A binder of the TfoX/Sxy family protein from Paracoccus faces a surface that mixes charged and nonpolar side chains. Covering nonpolar groups releases water favorably, whereas burying a charge is costly unless a polar partner replaces that water. Here a nanobody was edited against this surface, each trial starting from the best design so far, called the template. All structures and binding effects were computed; none was measured.

Target sequence: MPIEASFASFVSDQLDGTLTFTTKQMFGCVGLICDAGMFGLTAPSQSLYFRADDGNRQAFLDQHCEQFAYQTSRNGQRIATALNYFMIPATDLEDRELIARWAGLGLESARRSLRKPAQKARPAKTDPVASLWGL

Starting nanobody sequence: EVQLVESGGGLVQPGGSLRLSCVGSGRLSDYFALGWYRQAPGQEPEFLARIVWTGSTYYADSVKGRFTISRDLAKSTVYLQMDYLKPEDTAVYYCNARDEMTDADAWGQGTQVTVSS

Numbering runs sequentially along each chain and follows no antibody scheme. Edits always refer to the nanobody.

## Trial 1: CDR2 and CDR3

V52->P + S56->T + D103->E was expected to hurt binding. Neither the start nor the variant could be placed reliably on the target, so contacts offered no explanation.

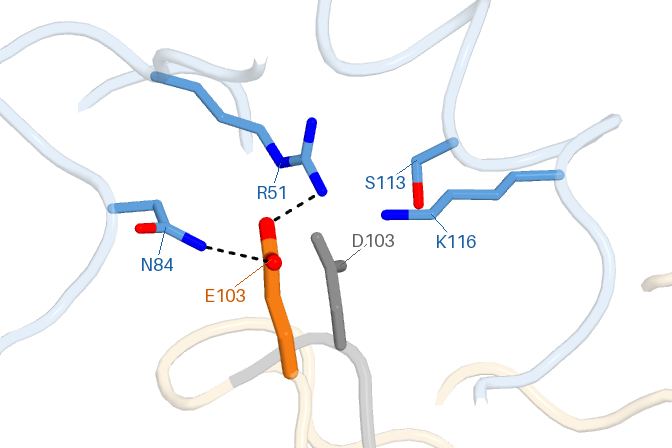
D103->E near target R51, N84, S113 and K116, with the old side chain gray, the new one orange and target residues blue. These views use one predicted model apiece and draw its polar contacts as dashes; the text goes by what most predictions agree on, which may be fewer bonds.

## Trial 2: position 58

With Y58->R, predicted binding was reduced. This CDR2 edit exchanged an aromatic ring for a positive charge, but the binding mode remained undefined and the cause unclear.

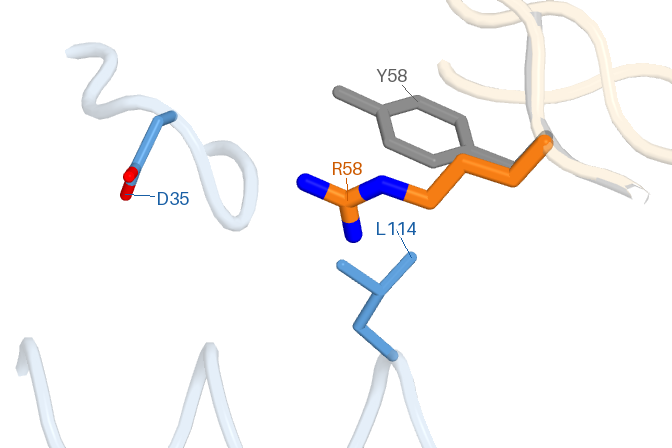
Y58->R near target D35 and L114, with the old binder overlaid on the new pose.

## Trial 3: positions 50, 56 and 98

R50->K + S56->P + R98->L was expected to give a weaker binder. Again there was no trustworthy complex to interpret, and the starting sequence remained the template.

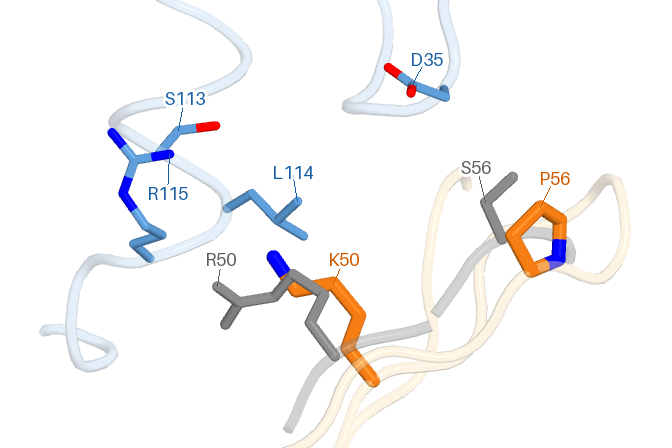
R50->K and S56->P near target D35, S113, L114 and R115.

## Trial 4: CDR1 and CDR3

Y31->D + E100->L was predicted to boost binding. A credible pose emerged, in which D31 of CDR1 formed a salt bridge with target K24, and L100 of CDR3 lay against target I33, G37 and M38. An acid complements lysine, and leucine is cheaper than glutamate to bury on a nonpolar patch. Either edit could have driven the gain, and both entered the template.

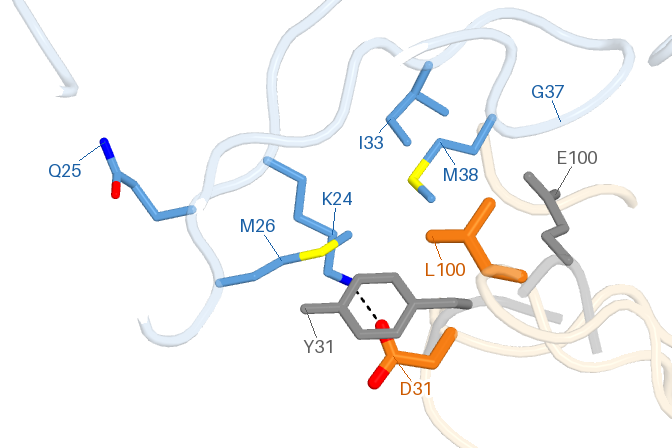
Y31->D and E100->L near target K24, M26, I33, G37 and M38.

## Trial 5: position 103

The predicted effect of D103->N was strongly negative. In the template, this CDR3 aspartate paired with target R51; with asparagine, the pose became uncertain. Since the two side chains are nearly the same size, the lost charge was the likely cause.

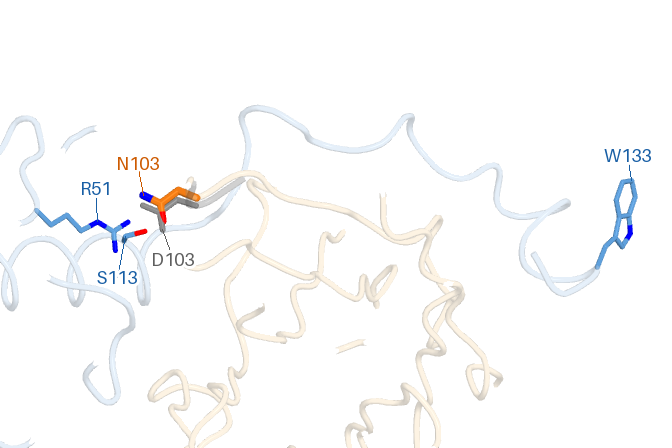
D103->N near target R51, S113 and W133.

## Trial 6: positions 50, 53 and 105

R50->I + W53->I + D105->Q was expected to hurt binding severely. In CDR2, R50 had rested on target L114, and W53 had covered A36, G37 and L114, while D105 of CDR3 had no stable partner. The variant could not be placed with confidence. Loss of the broad indole surface was a plausible cause, although it was not tested separately.

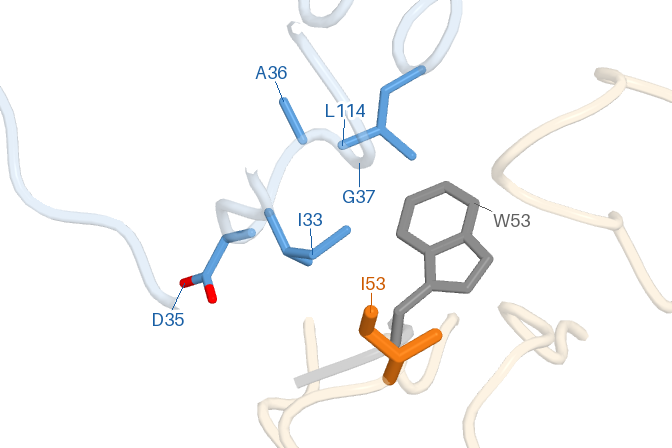
W53->I near target I33, D35, A36, G37 and L114, with the variant overlaid on the earlier pose.

## Trial 7: positions 54 and 102

For T54->Y + T102->F, predicted binding was greatly reduced. T54 of CDR2 had hydrogen-bonded to target D35, whereas T102 of CDR3 had made no lasting contact. No reliable pose remained. The rings may have been difficult to accommodate, but their effects could not be separated.

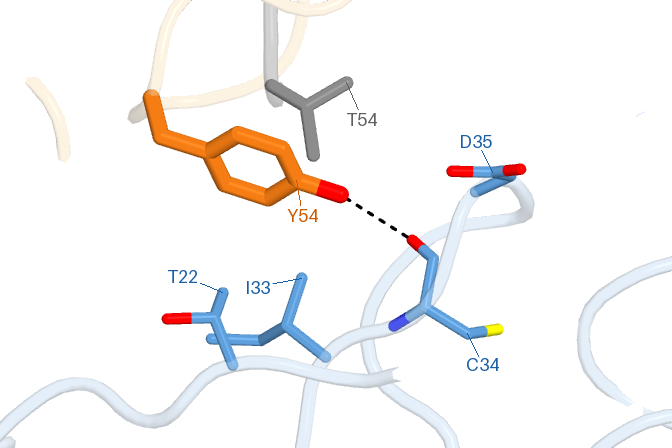
T54->Y near target T22, I33, C34 and D35.

## Trial 8: position 98

R98->H was expected to yield a much weaker binder. The CDR3 arginine had hydrogen-bonded to the backbone of target S113, and the histidine variant lacked a dependable pose. The shorter, more rigid side chain perhaps could not reach a suitable partner.

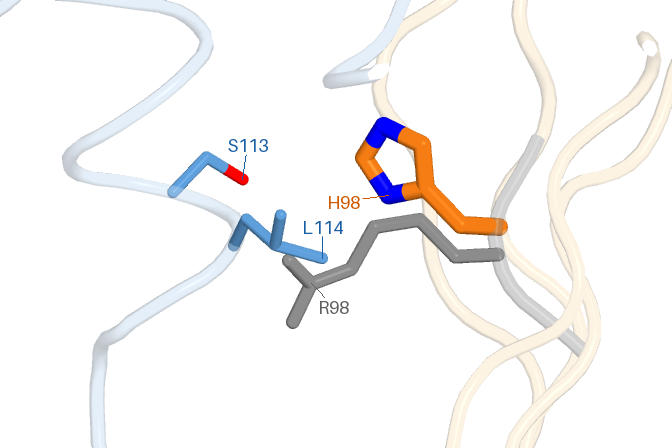
R98->H near target S113 and L114.

## Trial 9: position 50

R50->V left predicted binding essentially unchanged. Valine did not maintain the arginine's contact with target L114. The pose also moved, separating framework Y37 and W107 from target A118, and framework Y94 from target A121. These contacts apparently mattered little at this stage, and R50 alone seemed unlikely to explain trial 6. The template kept its arginine.

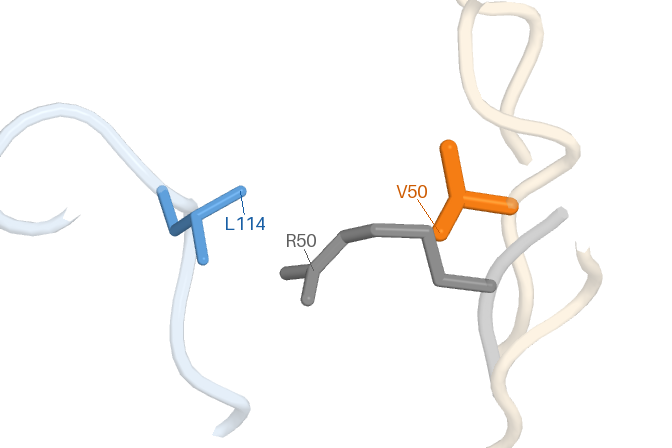
R50->V near target L114.

## Trial 10: position 101

M101->W was expected to help binding. The CDR3 methionine had lain against target M26, M38 and L83. In an adjusted pose, tryptophan kept M26 and M38, left L83 and reached K24 and G31. Its large, flat ring probably buried more of this methionine-rich surface. W101 was carried forward.

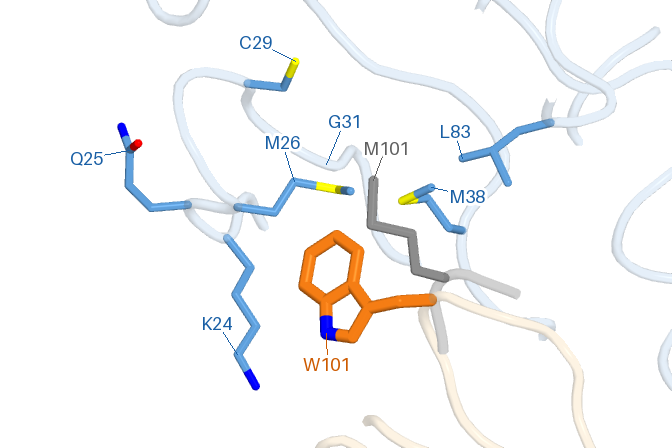
M101->W near target K24, M26, G31, M38 and L83.

## Trial 11: position 30

D30->Q was predicted to diminish binding. This CDR1 aspartate had formed a salt bridge with target K24, whereas glutamine found no steady partner and the pose changed. Removing an acid beside the lysine plausibly explained the loss.

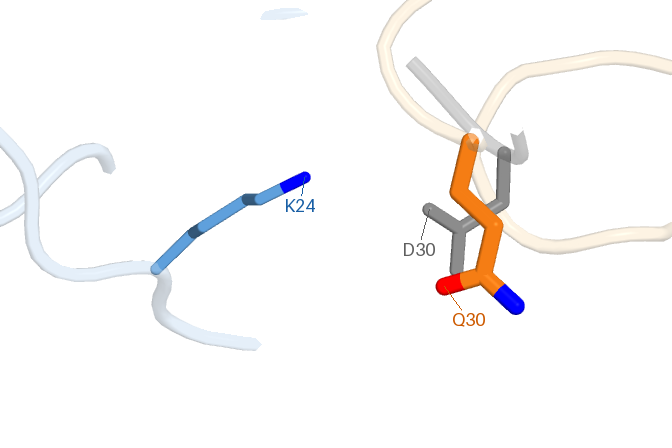
D30->Q near target K24.

## Trial 12: positions 30, 54 and 58

With D30->Q + T54->R + Y58->R, predicted binding was improved. Q30 only grazed target K24, giving up the salt bridge. Position 54 left target C34 and D35, including its hydrogen bond to D35, to lie against T22. R58 replaced the tyrosine's hydrogen bond to D35 with a salt bridge, and also packed against target R111 despite their like charges.

As the binder repositioned, framework Y37 hydrogen-bonded to the backbone of target L114, framework F47 met its side chain, and R50 bonded to the backbone of target A36. Binder W53 withdrew from A36, G37 and L114.

All three edits were retained. D30->Q and Y58->R had each been unfavorable alone, the latter before any pose was established, so their value appeared to depend on context. No single edit could be credited.

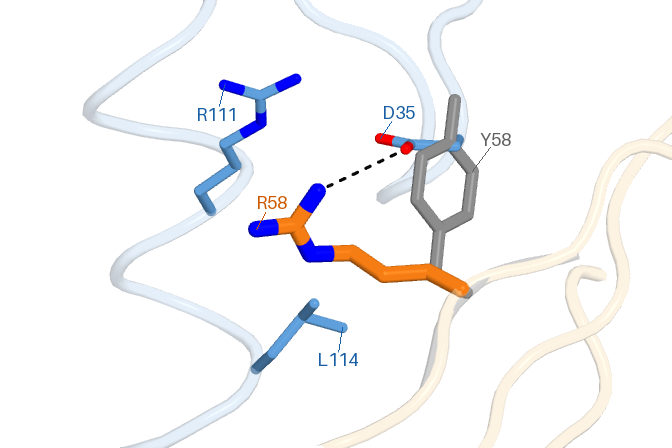
Y58->R near target D35, R111 and L114, with the old binder overlaid on the new pose.

## Trial 13: positions 55, 56 and 98

The predicted effect of G55->D + S56->K + R98->E was positive. In CDR2, position 55 still had no consistent contact, and position 56 went from brushing target D35 to brushing T20. R98 had hydrogen-bonded to target S113 but sat near the like charge of target R51. E98 instead formed a salt bridge with target K116.

In the shifted pose, binder D105 also paired with K116 and Y37 packed against it, although binder R50 now lay near its positive charge. The charge reversal was the most plausible source of the gain, but was not isolated. Unlike histidine in trial 8, glutamate offered both reach and a complementary charge. All three edits joined the template.

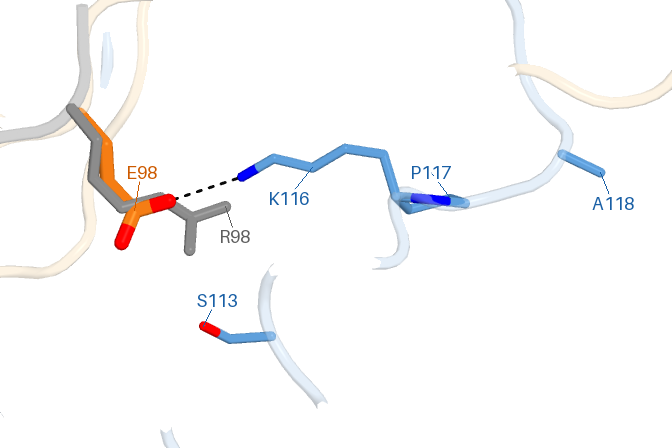
R98->E near target S113, K116, P117 and A118.

## Trial 14: positions 31, 96 and 100

D31->E + N96->A + L100->S was expected to give a far weaker binder. D31 had paired with target K24, N96 of CDR3 had scarcely reached K116, and L100 had covered G37. The variant had no reliable pose. Because glutamate preserved the charge, replacing leucine with a small polar residue was a reasonable suspect, though the other edits could have contributed.

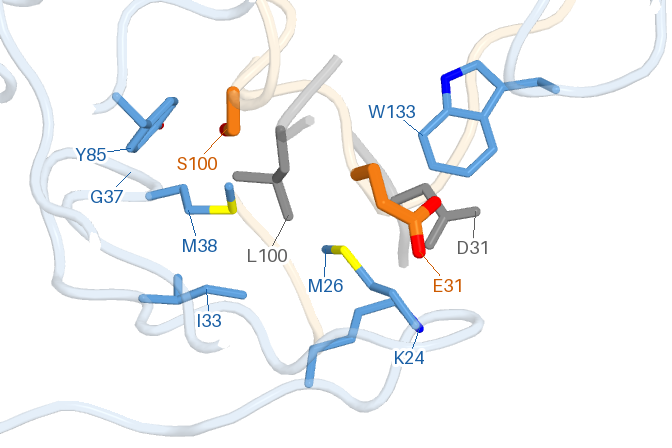
D31->E and L100->S near target K24, I33, G37 and M38.

## Trial 15: positions 31, 58 and 98

D31->P + R58->N + E98->D was predicted to diminish binding sharply, and the pose was again uncertain. The edits removed the charges facing target K24 and D35 and shortened the acid facing K116. Any of these disruptions could have been responsible.

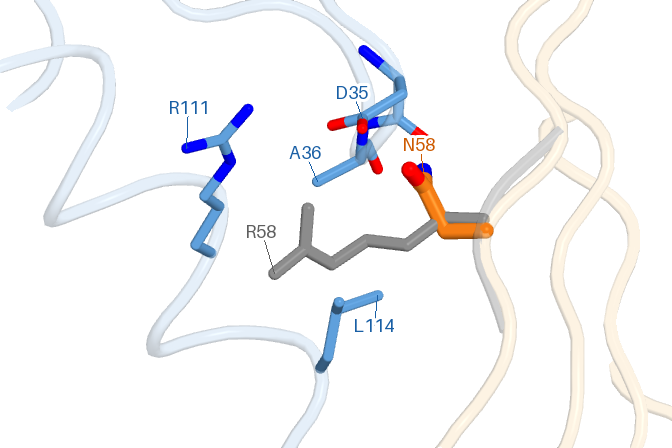
R58->N near target D35, A36, R111 and L114, with the variant overlaid on the earlier pose.

## Trial 16: positions 58 and 105

R58->K + D105->N was expected to hurt binding. K58 touched target D35 and L114 but lost the salt bridge to D35, while staying near the positive R111. N105 kept a hydrogen bond to target K116 in place of a salt bridge, and framework W107 lost contact with target R122. Even these conservative edits broke ion pairs, which probably accounted for the decline.

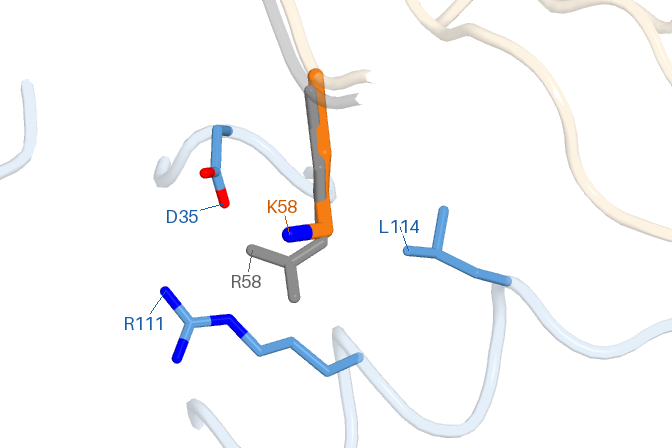
R58->K near target D35, R111 and L114.

## The resulting design

The template from trial 13 was the best overall, with a confidently modelled interface and much better predicted binding than the start. It carried D30->Q + Y31->D + T54->R + G55->D + S56->K + Y58->R + R98->E + L100->S's unedited counterpart, the leucine from E100->L, together with M101->W.

Final nanobody sequence: EVQLVESGGGLVQPGGSLRLSCVGSGRLSQDFALGWYRQAPGQEPEFLARIVWRDKTRYADSVKGRFTISRDLAKSTVYLQMDYLKPEDTAVYYCNAEDLWTDADAWGQGTQVTVSS

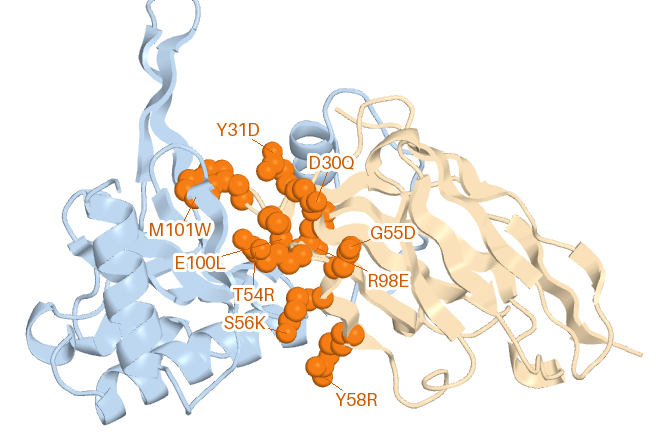
The final complex, with the target pale blue, the binder pale orange and side chains that differ from the start as orange spheres.

## What the target favors

The predictions favored a hydrophobic CDR3 anchor. In the final model, binder W101 nestled among target M26, F27, C29, M38, L41, F68, Y70 and L83 and hydrogen-bonded to Y70, while L100 covered target G37. Binder W53 lay on target K24 and I33, and framework Y37 and F47 met target L114.

They also favored matched charges: binder D31 for target K24, D103 for R51, E98 and D105 for K116, and R58 for D35. Single edits gave the clearest support to tryptophan at 101 and an acid at 103; the other preferences rested on combined edits and modelled contacts.

The changes to avoid, by these predictions, were neutralizing the acid at 103 and putting histidine at 98. With less certainty, the same held for weakening the other salt bridges, shrinking W53, making position 100 polar, or placing aromatic rings at 54 and 102 together.